An antibody Fv against an archaeal formylmethanofuran dehydrogenase subunit E domain-containing protein

The antibody covered a patch of loops and strands on this archaeal protein, where several acidic side chains lay around a phenylalanine. Everything said here about structure and binding came from computed predictions, with nothing measured.

Target sequence: MVKDRTLDELANFHGHLGPYVVVGYKMGVVANSKLSEDPFAKEVLVKTGPQPPISCIVDGIQYSSGCTLGKGNIQIEDKNEPEASFTSEDESLEIKLKERINSKIGETSEGNLENLAKKIYEMKAEELFEISYR

Starting Fv: VH: EVQLQESGPGLVKPSETLSLTCTVSGDSLSEYAYNWIRQPPGRALEWMGYIFYSGYTGYSLSLRSRITISRDTSKNQYSLRLSSVTAADTAMYYCALTNLYVRSIAYWGQGTTVTVSS VL: DIVLTQSPSSLSASVGDRVTITCRASESLSRLNKNYVHWFQQKPGKAPKLLIYLASNLQSGVPSRFSGSGSGTDFTLTISSLQPEDFATYYCQQGSRFRGTFGQGTKLEIK

Computed backbone of the complex, before any changes:
């Protein structure tokens, strides 16, 4: 039986499996669907800042969206917000993690964070994110 | 190195569709976005649109309702279709490749003139 | 689409003169320490030729009398000592987006 290996592959890329890298992964999936699957056609501004744990969103976005430091289509803004702004052509897409989910991550003990990450992976995007177009 | 050659009819009747093909040869073709650029006689260069190696397209806002760019991966070709042409579409048409990283046009075709006339 | 406005639209100058052409963008063309402006020379009946890429980098085979500078929304192309073969029209193009729009052009006539 073929099993979904996405979380294993993401964890191998990132170094561990945590809630914020999964959040970032799912943000990139939304951007691919709403804007483009092409890894060159999108750009993103990630508003997390560079400090973990929230900055792990950056790794998730890079993995799923093809917006990467090496291609120069990802930037970090130091605002400590679980939010990313994707653009493609004249379209833009703001994706922000809902406050109740972000609070739950902050309240979860270290030993339970991996299980929370797995739960977040299974949730629908509309349960996780506030999404707006401009 | 990369080489580009435009081909297609030089004369198109008003209200019909302008159709051009660019044949592309060379190395590392996945490193480029594939553009159409035109220049009416005595006028400025006008970027029309692109297609990525993946098939993703982007079009200028002024032409978006009339333009289609497509590619034939089996023939290393990409094509321009511009519908409902008028005399204002008379121009030199260039195919051109943009480097995906530097985002500058690295290669131009020599151009082909299209005249819209009855 | 990003609008590029070149100044002047045309000019005349003598061999040996220093010439400066400007390109002003409707939004910043700077990203990750790169300035996405490219300069092209076009002679009548010919395809454009790349002179300067990323604002200040001289393309291989282009004479050193050509140089570029600027950042943000304001960029310049300079020809330090004008030669007879520099009679042409010059265009800036932005690469901040793949929708690579052009300026309206600057026609340089040599007296």

Binder residues are marked HC (heavy chain) or LC (light chain), and unmarked residues belong to the target. Numbering runs sequentially along each chain, without an antibody numbering scheme.

In the starting model, HC Phe52, HC Leu100 and HC Tyr101 gathered around Phe40, while HC Ser54 hydrogen-bonded to Asp38 and HC Tyr50 to Glu89. HC Arg103 and LC Arg31 formed salt bridges with Glu43, and LC Arg99 with Glu89 and Asp90. Each mutant was built on the running best and compared with it.

Mutant 1. HC Arg103Leu with LC Arg99Tyr came out far behind in the prediction. These arginines, in CDR-H3 and CDR-L3, had paired with Glu43 and with Glu89 and Asp90, respectively. The mutant could not be placed on the target with confidence. Removing two positive charges from opposite an acidic surface was the likely cause, though their separate costs were unknown.

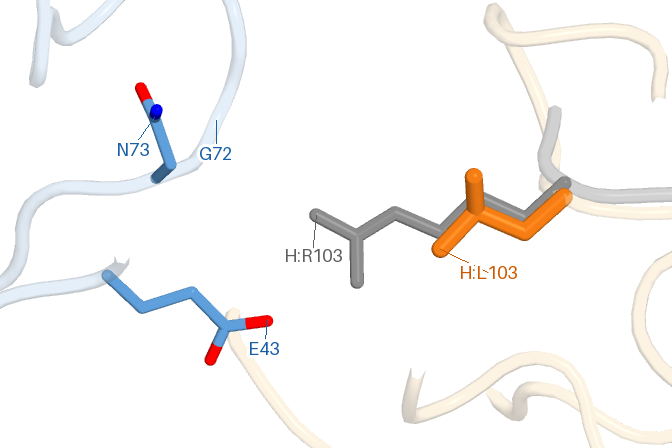
HC Arg103Leu overlaid on the earlier pose near Glu43, Gly72 and Asn73, with the old side chain gray, the new one orange and target residues blue. Dashes in these pictures mark polar contacts in a single prediction; some don't hold up in repeat predictions, and the text doesn't count them.

Mutant 2. HC Gly58Lys and HC Tyr101Asp were predicted to be severely damaging together. HC Gly58 in CDR-H2 had only grazed Glu89, whereas HC Tyr101 in CDR-H3 had rested against Phe40. No reliable pose emerged. Aspartate probably made a poor substitute for an aromatic partner of Phe40, and lysine may have been too large for the glycine's place.

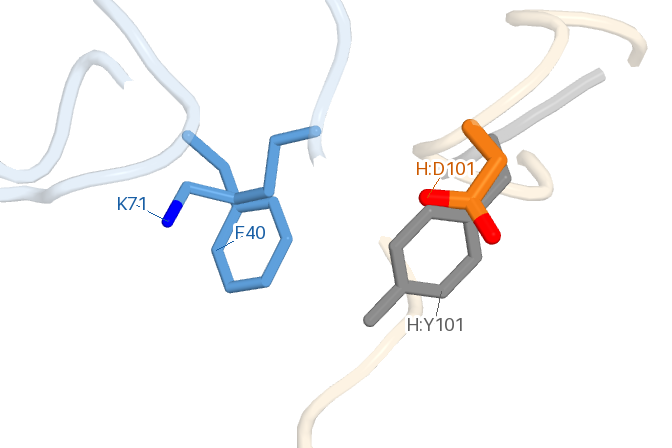
HC Tyr101Asp, shown with Phe40 and Lys71.

Mutant 3. Combining HC Tyr50Gly with LC Arg31Gln put the design far behind in the prediction. HC Tyr50 in CDR-H2 had both packed against Glu89 and hydrogen-bonded to it, and LC Arg31 in CDR-L1 had paired with Glu43. The pose became uncertain, plausibly because glycine offered no side chain and glutamine no charge. The starting design remained the running best.

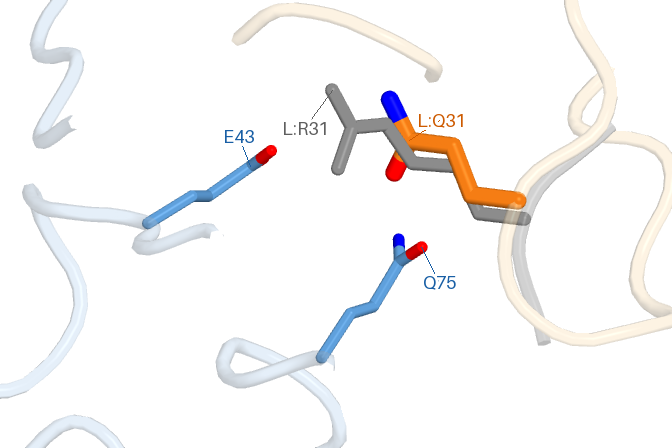
LC Arg31Gln overlaid on the earlier pose, beside Glu43 and Gln75.

Mutant 4. LC Leu32Met and LC Asn33Ala, neighbors in CDR-L1, came out ahead in the prediction. The leucine had touched Gly72 and Gln75, while methionine lay against Glu43, Asn73, Ile74 and Gln75. Its long, unbranched side chain may have followed these strands more easily. LC Ala33 just brushed Gln75, where the asparagine had made no lasting contact.

Contacts at Glu89 also shifted. It gained packing from LC Arg97 and backbone hydrogen bonds involving LC Phe98 and LC Arg99, but lost its packing with HC Tyr56 and its salt bridge with LC Arg99. Both changes were carried forward.

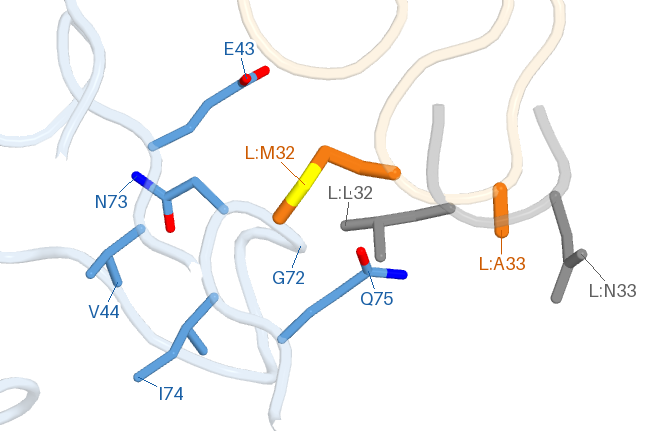
LC Leu32Met and LC Asn33Ala near Glu43 and Gly72 through Gln75, with the old binder overlaid on the new pose.

Mutant 5. The pair HC Leu100Gly and LC Arg97Leu was predicted to be advantageous. In CDR-H3, glycine kept only a trace of the leucine's contact with Phe40. In CDR-L3, LC Arg97 had packed against Glu89 and paired with Asp90, whereas leucine settled against Glu43 and Thr87.

Elsewhere, HC Glu31 gained packing with Phe40, HC Tyr56 with Glu89 and HC Arg103 with Glu43, and LC Asp1 no longer sat near the like-charged Asp90. HC Tyr50 lost its packing against Glu89, and LC Phe98 its backbone hydrogen bond. A closer overall fit may have outweighed the lost salt bridge. This mutant became the running best.

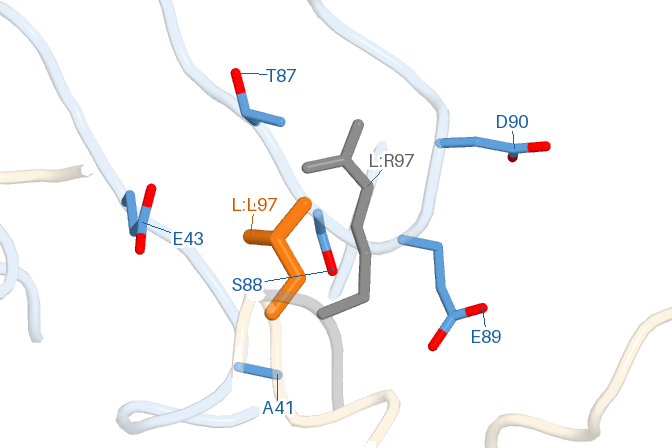
LC Arg97Leu among Glu43, Thr87, Glu89 and Asp90.

Mutant 6. With HC Tyr34Phe in CDR-H1 and HC Val102Thr in CDR-H3, the design came out ahead in the prediction. One change removed a hydroxyl and the other introduced one. Neither position held a steady contact with the target before or after, so the contacts did not explain the gain. Both changes were kept.

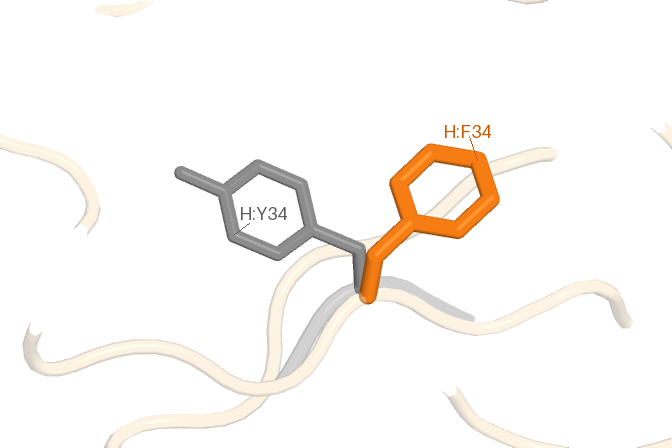
HC Tyr34Phe, with no target residue near enough to be drawn.

Mutant 7. HC Tyr50Arg plus HC Thr57Arg, both in CDR-H2, was predicted to be highly damaging. The tyrosine had hydrogen-bonded to Glu89 and packed against it, and the threonine had skimmed it. Despite their complementary charge, neither arginine engaged the target steadily. LC Leu97 shifted from Thr87 toward Ala41 and Lys42, LC Phe98 moved from Phe40 to Glu89, and HC Arg103 lost its packing against Glu43. Positive charge alone apparently could not replace a well-placed tyrosine.

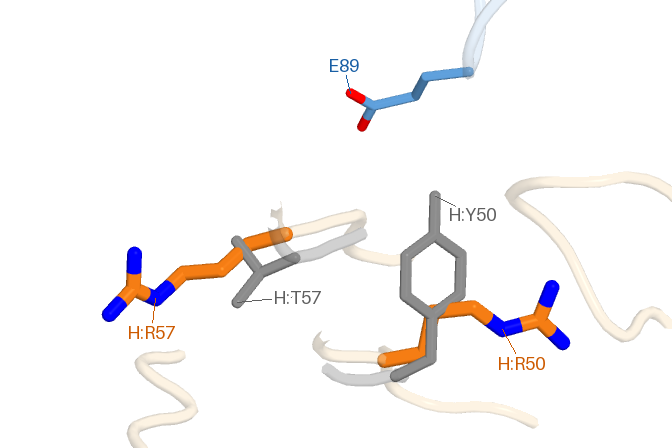
HC Tyr50Arg and HC Thr57Arg, shown with Glu89.

Mutant 8. LC Arg31Thr together with LC Met32Asn came out far behind in the prediction. The old residues had supplied a salt bridge to Glu43 and packing from Glu43 across to Gln75. With two shorter, neutral polar side chains there, no dependable pose was found. CDR-L1 had probably lost both charge and reach.

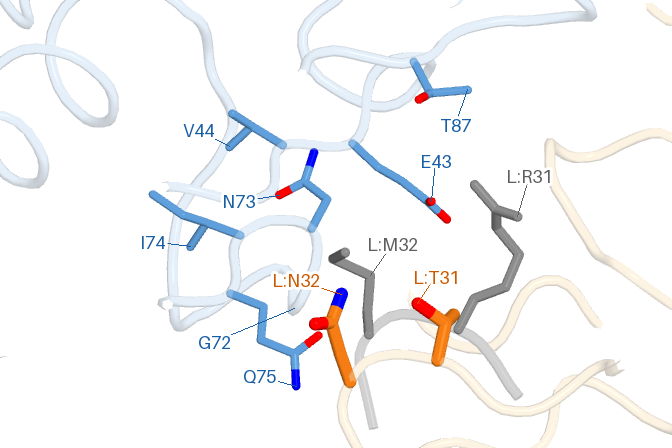
LC Arg31Thr and LC Met32Asn overlaid on the earlier pose, near Glu43, Asn73, Ile74 and Gln75.

Mutant 9. HC Glu31Phe and LC Arg99Lys were jointly predicted to be damaging. In CDR-H1, phenylalanine packed against Phe40, which the glutamate had by then only brushed. LC Arg99 had been packing and pairing with Glu89, but lysine paired with Asp90 instead. Glu89 also lost HC Tyr56 as a packing partner while gaining LC Leu97. The new aromatic contact seemingly did not make up for the looser hold on Glu89.

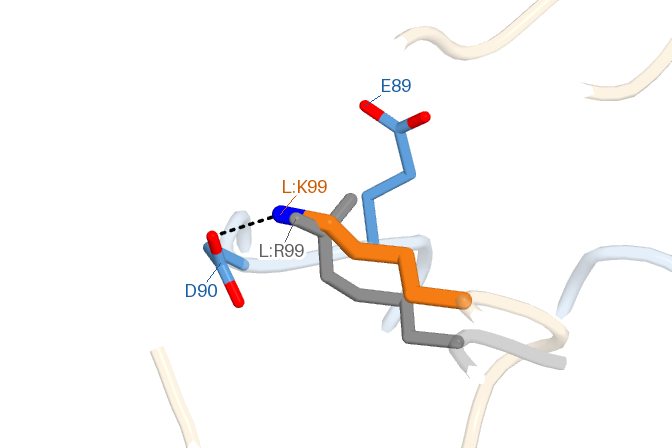
LC Arg99Lys beside Glu89 and Asp90.

Mutant 10. LC Ala33Asn with LC Leu97Arg, restoring two starting residues, came out behind in the prediction. Asparagine touched Gln75 as lightly as alanine had. Arginine gave up the leucine's packing against Glu43 and Thr87 to lie against Glu89 and hydrogen-bond to its backbone, and HC Arg103 lost its packing against Glu43. The larger shift in contacts pointed to LC position 97, although that change was not tested alone.

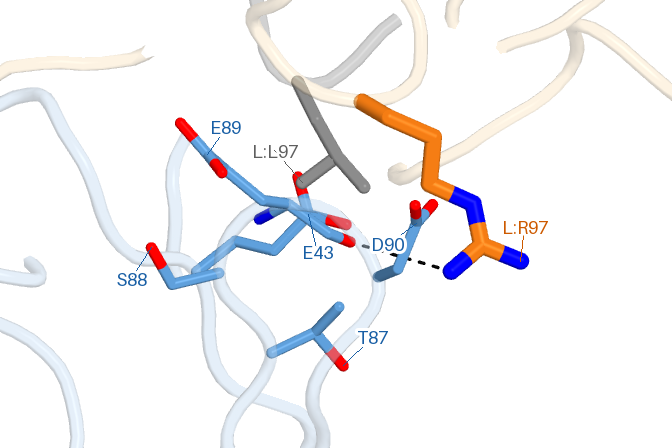
LC Leu97Arg, shown with Glu43, Thr87, Glu89 and Asp90.

Mutant 11. LC Met32Leu and LC Leu97Arg, also starting residues, left the design far behind in the prediction. LC Leu32 kept the methionine's contacts with Glu43, Asn73 and Gln75 but missed Ile74. LC Arg97 left Glu43 and only skimmed Thr87 and Glu89, and HC Arg103 again lost its packing against Glu43. The steeper drop than in mutant 10 suggested that LC Met32 mattered more than LC Ala33.

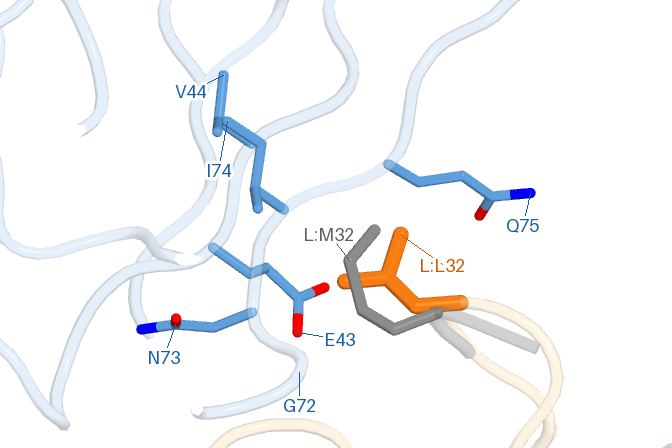
LC Met32Leu near Glu43, Asn73, Ile74 and Gln75.

Mutant 12. LC Arg31Tyr paired with LC Phe98Leu was predicted to be severely damaging. The arginine had formed a salt bridge with Glu43, and the CDR-L3 phenylalanine had leaned on Phe40. The mutant had no trustworthy pose. As in mutants 3 and 8, LC position 31 had lost its charge, though the missing aromatic ring at LC position 98 could also have contributed.

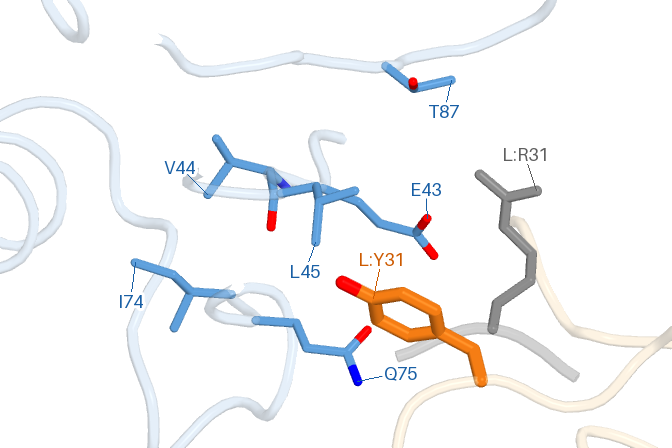
LC Arg31Tyr overlaid on the earlier pose, near Glu43, Ile74, Gln75 and Thr87.

Mutant 13. HC Phe52Tyr and HC Ser54Thr, both in CDR-H2, came out far behind in the prediction. HC Phe52 had nestled against Asp38, Phe40 and Ala41, and HC Ser54 had touched and hydrogen-bonded to Asp38. The changes added only a hydroxyl and a methyl group, yet the pose could not be settled. The fit against this target loop may have left little spare room.

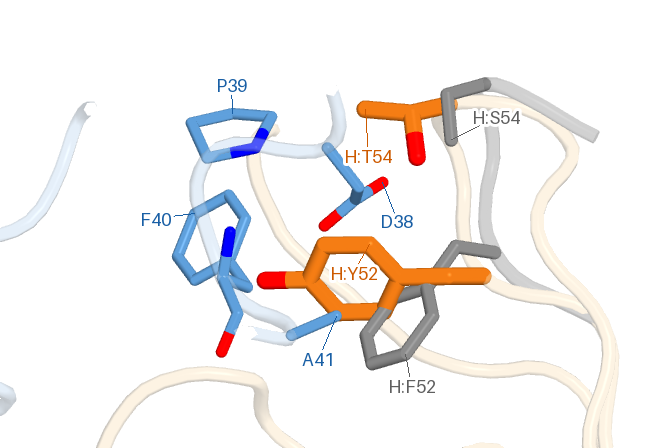
HC Phe52Tyr and HC Ser54Thr overlaid on the earlier pose, beside Asp38, Pro39, Phe40 and Ala41.

Mutant 14. Making HC Thr57Val and HC Tyr101Ser together was predicted to be highly damaging. The threonine had made only marginal contact with Glu89, while the tyrosine had spanned Phe40 and Lys71. No confident placement resulted. As with aspartate in mutant 2, a small polar residue at HC position 101 probably could not cover the same surface.

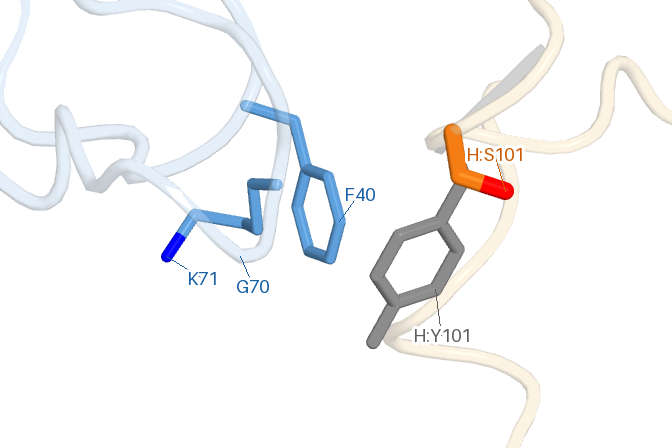
HC Tyr101Ser overlaid on the earlier pose, near Phe40, Gly70 and Lys71.

Mutant 15. HC Ser54Ile with LC Met32Ile came out far behind in the prediction. The serine had hydrogen-bonded to Asp38, and the methionine had stretched across Glu43, Asn73, Ile74 and Gln75. The mutant's position on the target was unresolved. Isoleucine lacked the serine's hydroxyl and the methionine's reach, and its branching near the backbone may have crowded either site.

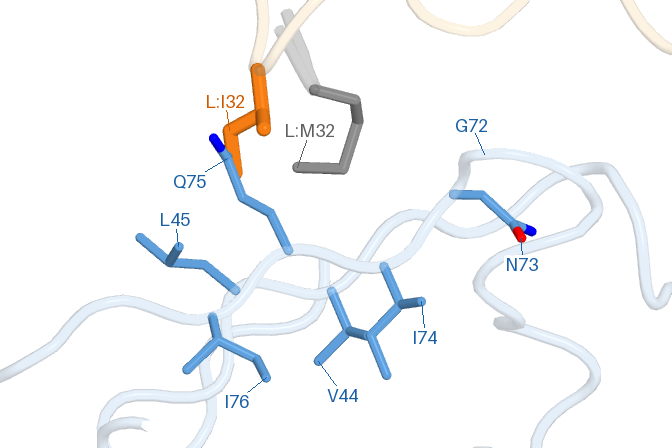
LC Met32Ile overlaid on the earlier pose, near Val44, Asn73, Ile74 and Gln75.

The overall best was mutant 6, which carried HC Tyr34Phe, HC Leu100Gly, HC Val102Thr, LC Leu32Met, LC Asn33Ala and LC Arg97Leu. It came out far ahead of the starting design in the prediction, with a moderately confident interface.

Final Fv: VH: EVQLQESGPGLVKPSETLSLTCTVSGDSLSEYAFNWIRQPPGRALEWMGYIFYSGYTGYSLSLRSRITISRDTSKNQYSLRLSSVTAADTAMYYCALTNGYTRSIAYWGQGTTVTVSS VL: DIVLTQSPSSLSASVGDRVTITCRASESLSRMAKNYVHWFQQKPGKAPKLLIYLASNLQSGVPSRFSGSGSGTDFTLTISSLQPEDFATYYCQQGSLFRGTFGQGTKLEIK

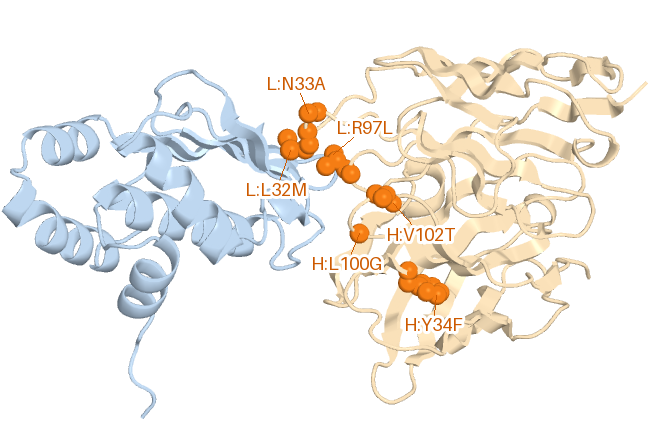
The whole final complex, with the target pale blue, the binder pale orange and side chains that differ from the start as orange spheres.

The predictions favored a binder that met this target's glutamates with well-placed arginines: HC Arg103 and LC Arg31 at Glu43, and LC Arg99 at Glu89, supported by HC Tyr50 and HC Tyr56. Around Phe40 they favored aromatic rings at HC Phe52, HC Tyr101 and LC Phe98, with the small hydroxyl side chain of HC Ser54 at Asp38. Along the strands they favored nonpolar packing, from a long, flexible LC Met32 reaching Ile74 and from LC Leu97 against Glu43 and Thr87.

The predictions argued against neutralizing the three arginines, shrinking the aromatics, enlarging HC positions 52 and 54, or putting shorter or branched residues at LC position 32. Arginine at HC positions 50 and 57 or LC position 97 was also disfavored, despite the acidic surface. Because every mutant carried two changes, these preferences for individual positions remained inferences.